The target is the PRC barrel domain of ribosome maturation factor RimM from Mycobacterium marinum.

Target sequence: EPDTYYDHQLEGLRVRTTAGQDVGVVAEVLHTGAGELLAVKCDSGEVLVPFVGAIVTSVSLDDRILEIDPPDGL

Starting minibinder sequence: SQSPKAMLRLSIAIYLYEYVLYLASKHKDKKKAAKVKKKAEAAHKKLMNAVAGGENLTALLETTKKLFLKAIRQVRNKNEDVKVKKEPNQ

Folding the sequences together gives this model.
């Protein structure tokens, strides 16, 4: 199914911005009542990324890359 | 008033808090769940008071995010492999 993944498929993906900046690695998927958040582990801690098309612009399981276009402050 | 950056982080923190409450209500170890819930409620109250007082939220949001993530990890069942759908653009 399009845009549908198991948690294990997303865990371990490298995360970078559409501008090419490395962010970190998806450490886990948080299943909140309001939606899913990706916990992206980086050197300074964890960045929480809402799993929505406005922010997550592509997921490539083949390349093991997840791209984001983060709003300011994410 | 709070910046758009702060409002996004606040919304995420509120979602995490609600998830802590949900997980605590389902957790088998009721004594552990009560301790986790009490800590989360105190942090949420502190955050809401700071919002109401018009305080700069930057450091508090970071601390509160870390506390809620720790709480979630203490009371969730991590062994489930769940399907997740990326929601369309809003």
């Amino acid at each position: 199914e399009p845009d549908t993944y198991y948690d294990h498929q997303l865990e371990g993906l490298r995360v970078r911005t559409t501008a090419g900046q490395d962010v970190g690695v998806v450490a886990e998927v948080l299943h909140t009542g309001a939606g899913e958040l990706l916990a992206v582990k980086c050197d300074s801690g964890e960045v929480l990324v809402p799993f929505v098309g406005a922010i997550v612009t592509s997921v490539s399981l083949d390349d093991r890359i997840l791209e984001i276009d983060p709003p300011d402050g994410l | 008033s709070q910046s758009p950056k702060a409002m996004l982080r606040l919304s995420i923190a509120i979602y995490l808090y609600e998830y802590v409450l949900y997980l605590a209500s389902k957790h088998k170890d009721k004594k552990k769940a009560a301790k986790v819930k009490k800590k989360a409620e105190a942090a949420h109250k502190k955050l809401m008071n700071a919002v109401a007082g018009g305080e700069n939220l930057t450091a508090l949001l970071e601390t509160t995010k870390k506390l809620f993530l720790k709480a979630i990890r203490q009371v969730r069942n991590k062994n489930e492999d769940v399907k997740v759908k990326k929601e369309p653009n809003q």

All structures and binding effects are model predictions, and experiments might show something different.

Trial 1 makes the binder substitution R76->Q, which ranks worse than the starting design. The loop arginine forms a salt bridge with target E28, and the glutamine variant cannot be placed reliably on the target. The charge pairing may therefore help in this sequence background.

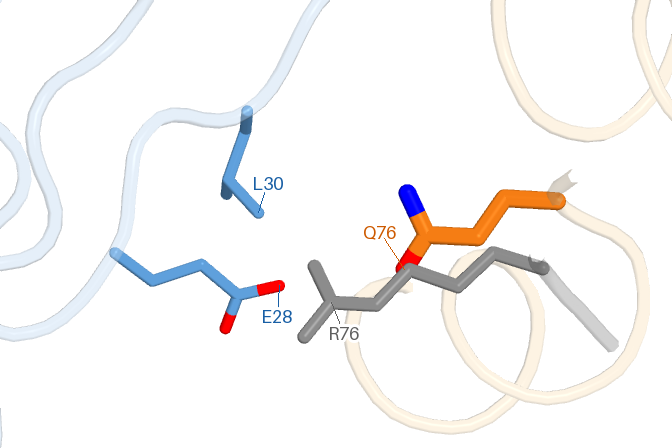
R76->Q near target E28 and L30, with the old side chain in gray, the new one in orange and target residues in blue. Throughout, dashed lines are the polar contacts of just the one model drawn; the description keeps to bonds found in a majority of the models.

In trial 2, L8->I decreases predicted affinity. The leucine, in helix 1, rests against target P71 and L74, whereas the variant has no dependable pose. Isoleucine branches closer to the backbone, a change of shape that the starting interface seems to absorb poorly.

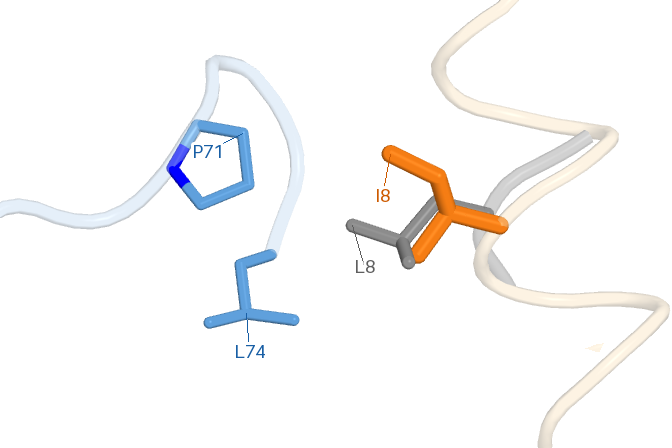
L8->I beside target P71 and L74.

Trial 3, R73->K, is predicted to bind worse. From helix 3, the arginine makes salt bridges to target E28 and E46. Lysine keeps the charge but leaves the docking uncertain, suggesting that the reach or broad guanidinium group of arginine matters.

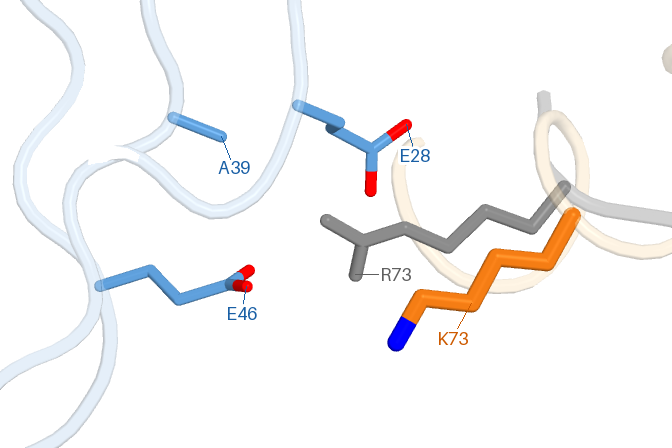
R73->K with target E28, A39 and E46.

Trial 4 tests R73->F, and predicted affinity decreases. No clear binding mode emerges. A phenyl ring cannot pair with the carboxylates of target E28 and E46, so this result also points to a preference for arginine.

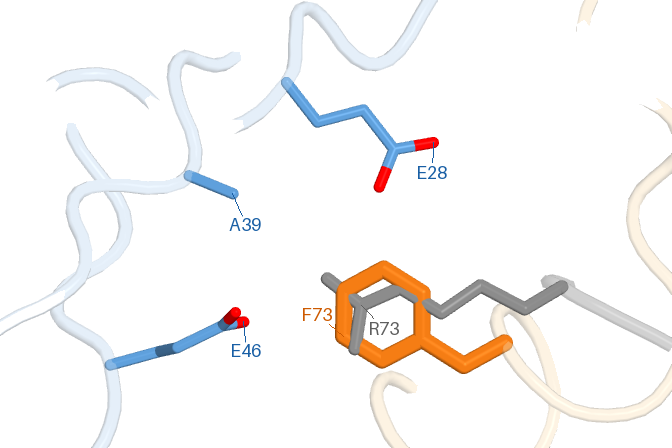
R73->F with target E28, A39 and E46.

The pair Y15->Q + R76->Y ranks worse in trial 5. It replaces a helix 1 tyrosine lying against target A34 and the arginine paired with target E28. The modelled complex is unreliable, and the loss cannot be assigned to either substitution alone.

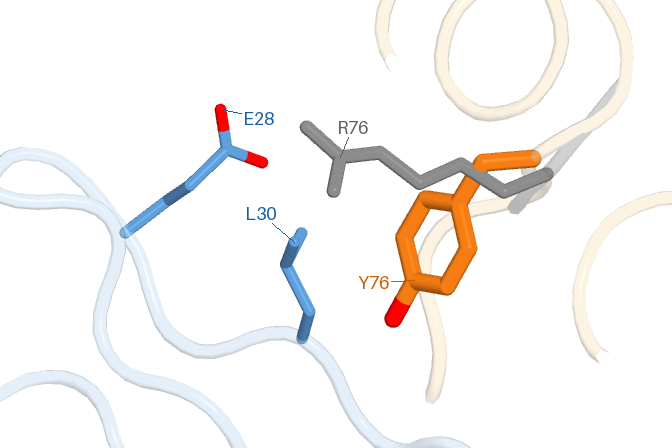
R76->Y near target E28 and L30, with the variant laid onto the earlier design's pose.

Trial 6 combines D81->M + K83->I and is predicted to bind worse. Binder loop residue D81 hydrogen-bonds to target H8 and the backbone of target D7 and H8, while K83, in the binder's strand, lies against target T4 and Y6. The variant lacks a trustworthy pose. Methionine cannot reproduce those polar contacts, but either substitution could be responsible.

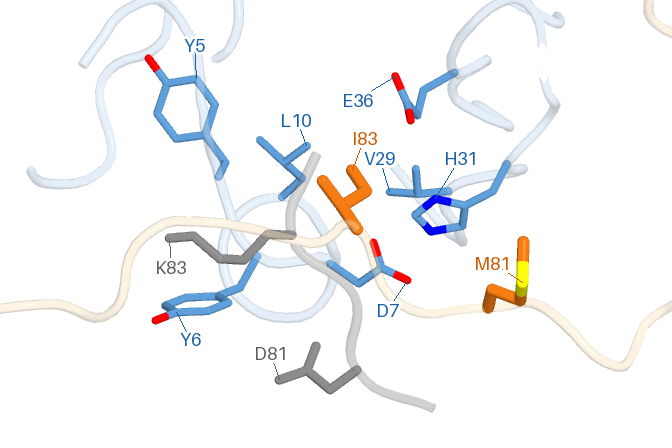
D81->M + K83->I among target residues including Y5, Y6, D7 and H31.

With R76->V + D81->Y in trial 7, predicted affinity decreases. The side chains that pair with target E28 and hydrogen-bond to target D7 and H8 are replaced together, and the uncertain placement does not show which matters more. The starting sequence remains the working design.

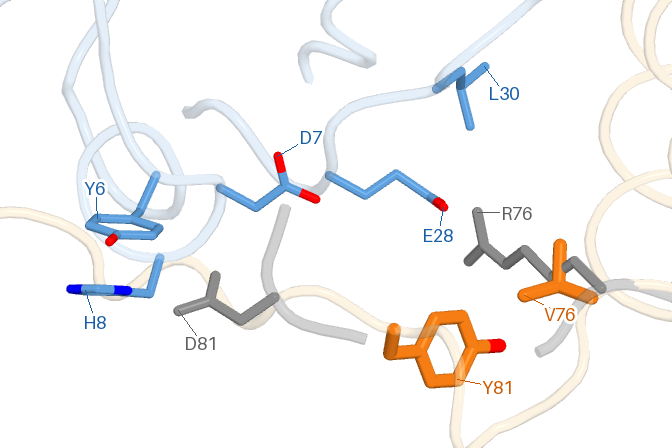
R76->V + D81->Y laid onto the earlier design's pose, with target Y6, D7, H8, E28 and L30.

Trial 8 introduces E87->R, which ranks better and enters the working design. Either residue at this loop position forms backbone hydrogen bonds with target F51 and G53. Elsewhere, binder Y19 gains contact with target L30, and binder L8 loses target P71. The local contacts do not explain the gain, though a positive charge may suit this acidic target.

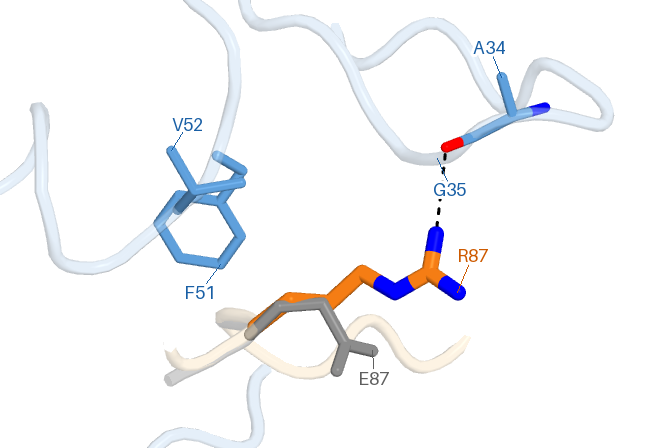
E87->R near target A34, G35, F51 and V52.

In trial 9, Y19->F ranks far worse than the new working design. The helix 1 tyrosine lies across target L30, H31 and T32, and the variant has no convincing pose. Only the hydroxyl is removed, which suggests a polar role, consistent with the tyrosine's hydrogen bond to the target H31 backbone in the starting design.

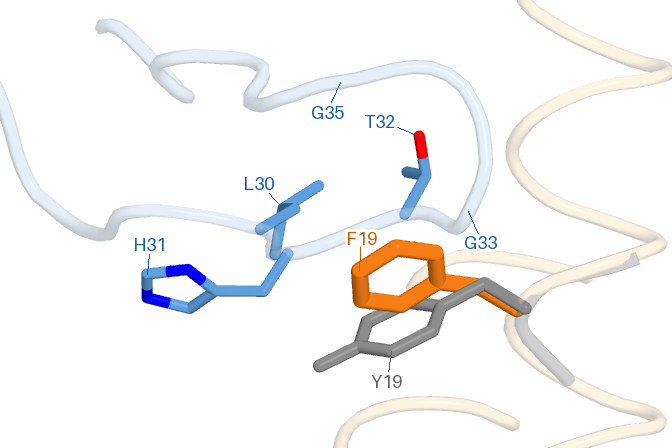
Y19->F laid onto the earlier design's pose, with target L30, H31, T32, G33 and G35.

Trial 10, Y19->L, is predicted to bind far worse. Leucine has neither the ring nor the hydroxyl, and its fit against target L30, H31 and T32 cannot be established. Hydrophobicity alone appears insufficient here.

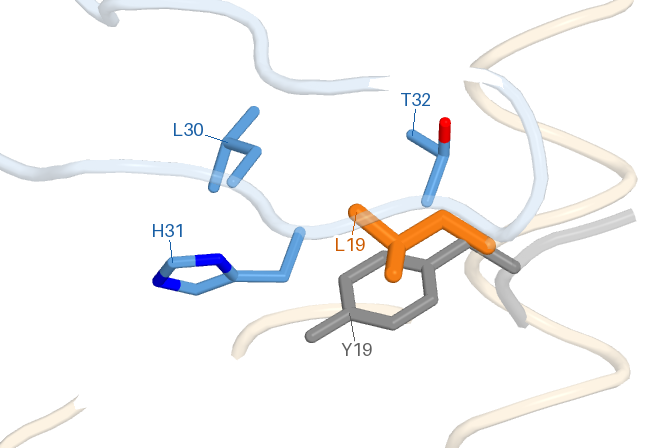
Y19->L beside target L30, H31 and T32.

With V82->L in trial 11, predicted affinity increases, and the substitution is kept. This loop residue retains its backbone hydrogen bond with target D7 and its contact with target H31. Neighboring binder D81 regains hydrogen bonds to the target D7 and H8 backbone, despite approaching the like charge of D7. The larger side chain may seat the loop more favorably.

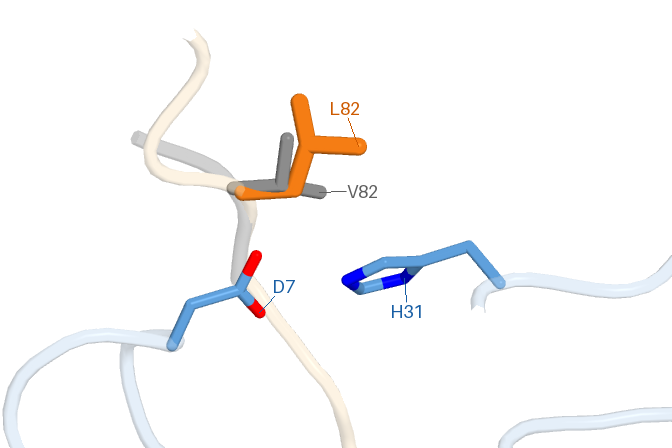
V82->L with target D7 and H31.

Trial 12 makes V84->H, which ranks far worse. In the binder's strand, valine pairs its backbone with target Y5 and nestles among target Y5, E36 and F51. The variant cannot be docked with confidence, possibly because histidine is too bulky or polar for this site.

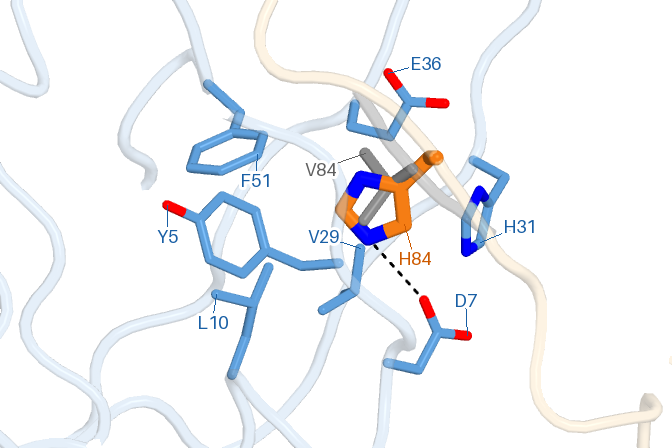
V84->H among target residues including Y5, V29, E36 and F51.

Trial 13 tests Y15->Q alone; it is predicted to bind better and is carried forward. Where tyrosine meets only target A34, glutamine also contacts target T32 and L37, hydrogen-bonding to T32 and the backbone of target G35. Binder L16 reaches target L37 too. The flexible amide appears to suit these polar groups, so the loss in trial 5 may reflect R76->Y or the earlier background.

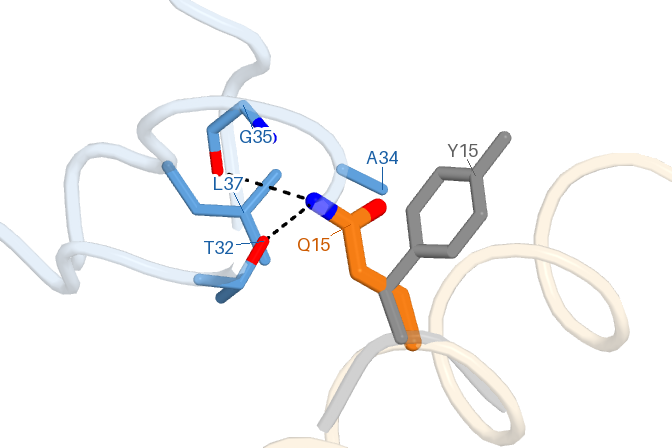
Y15->Q with target T32, A34, G35 and L37.

In trial 14, L8->I leaves predicted affinity about unchanged and is not adopted. Leucine now contacts target P71 and L74, and isoleucine keeps only P71. The contrast with trial 2 suggests that tolerance here depends on the rest of the interface.

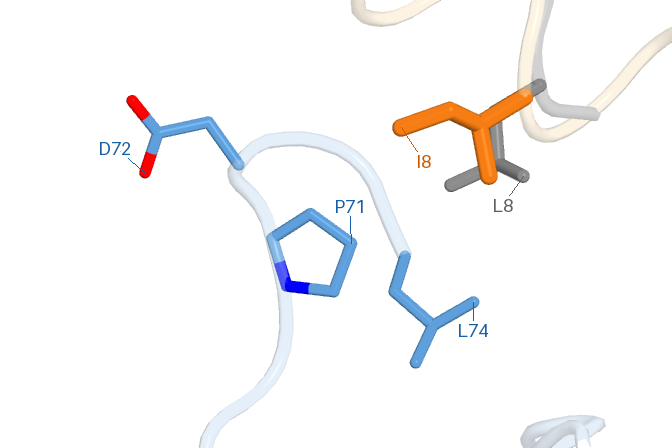
L8->I near target P71, D72 and L74.

Trial 15, K5->A + D81->Y, ranks better and becomes the working design. In helix 1, lysine rests against target D72 and G73, which alanine only grazes. The new tyrosine brushes target Y6, giving up the aspartate's hydrogen bonds but also its like-charge approach to target D7. Binder V84 gains target V29, while binder L16 loses target L37. Relieved repulsion may contribute, but neither substitution is isolated.

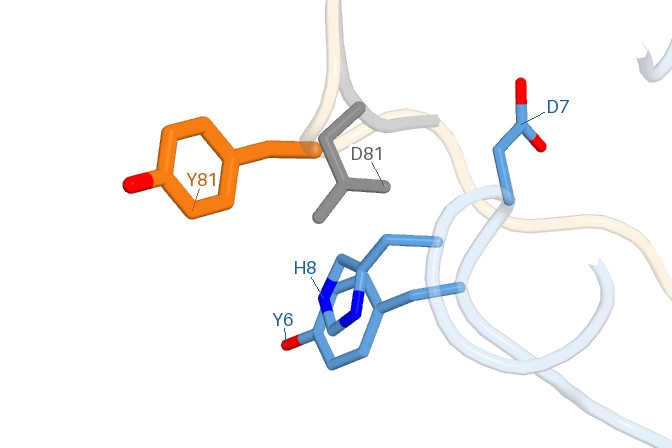
D81->Y beside target Y6, D7 and H8.

For K83->T + P88->E in trial 16, predicted affinity decreases. Threonine gives up the lysine's packing against target T4 and Y6, and binder loop position 88 stays marginal with either residue. Binder L82 loses its backbone hydrogen bond with target D7, and binder K86 loses target V52 and G53. This apparent loosening may outweigh new helix 1 contacts with target P50 and L37.

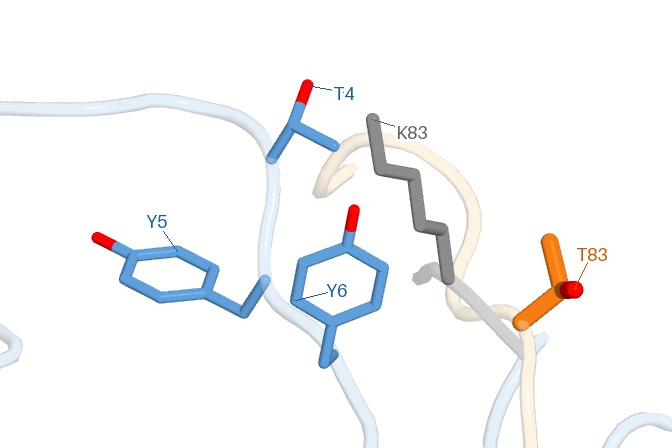
K83->T with target T4, Y5 and Y6.

Trial 17 introduces R9->H, which is predicted to bind far worse. This helix 1 position keeps its hydrogen bond to the target G73 backbone, but its packing shifts from G73 to target L74. Binder L8, Y19 and K65 lose interactions with target P71, L30 and E46, respectively, although binder L16 regains target L37. The shorter side chain may alter how the helices sit.

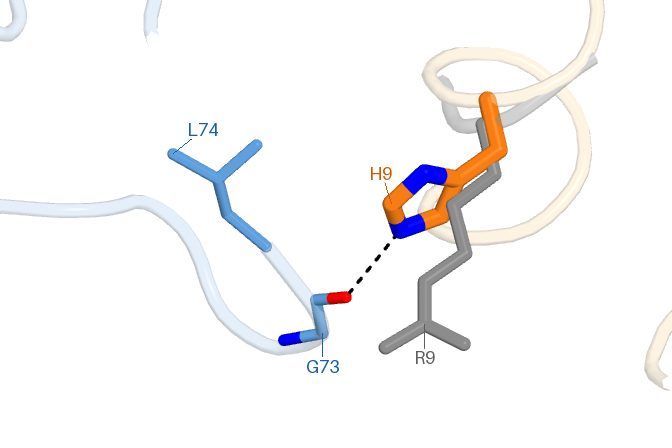
R9->H beside target G73 and L74.

In trial 18, Q90->M ranks about the same and is not retained. The terminal glutamine touches target V52, whereas methionine finds no lasting partner. Binder L16 gains target L37 and binder L8 loses target L74. The terminal contact seems to contribute little.

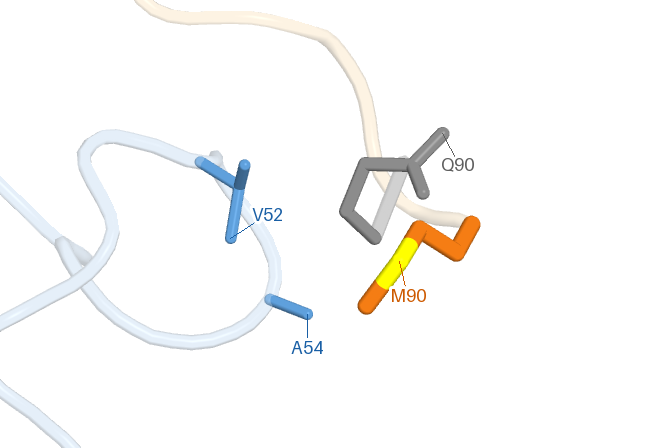
Q90->M near target V52 and A54.

Trial 19 combines L8->F + R76->E; predicted affinity increases, and both are kept. Phenylalanine retains target P71 and L74 and adds target P50 and G73, while glutamate replaces the salt bridge to target E28 with a like-charge approach. Binder I12 and I72 gain target L37 and L30, respectively. Broader packing plausibly outweighs an electrostatic cost, but the separate effects are untested.

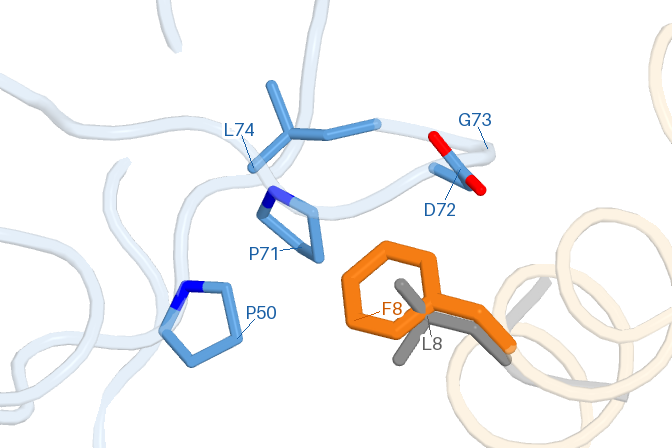
L8->F with target P50, P71, D72, G73 and L74.

The best design carries K5->A + L8->F + Y15->Q + R76->E + D81->Y + V82->L + E87->R. It ranks far better than the start, and its interface is predicted with confidence.

Final sequence: SQSPAAMFRLSIAIQLYEYVLYLASKHKDKKKAAKVKKKAEAAHKKLMNAVAGGENLTALLETTKKLFLKAIRQVENKNEYLKVKKRPNQ

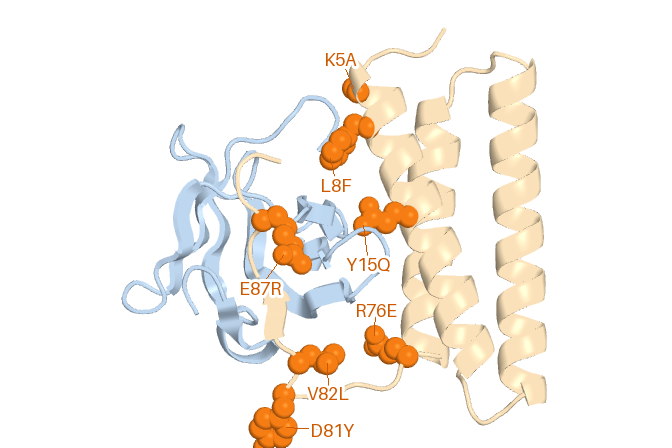
The final complex, with the target in pale blue, the binder in pale orange and side chains that differ from the start as orange spheres.

The predictions favor a binder that combines helical packing with backbone pairing. In helix 1, hydrophobic F8, I12 and L16 cover target L37, L48, P50, P71 and L74, while R9, Q15 and Y19 hydrogen-bond to the target backbone. In helix 3, nonpolar L69 and I72 meet target L48 and L30, K65 hydrogen-bonds to the target E46 backbone, and R73 pairs with target E28 and E46. The binder's tail, through L82, V84, K86 and R87, makes backbone hydrogen bonds with target D7, Y5, D3, F51 and G53, with leucine preferred at 82, compact valine at 84 and arginine over glutamate at 87.

The predictions disfavor histidine at binder positions 9 and 84, removal of the Y19 hydroxyl, and replacement of R73, even by lysine. A5, F8, E76 and Y81 are supported only as members of pairs, so the like charge beside target E28 should not be read as a preference.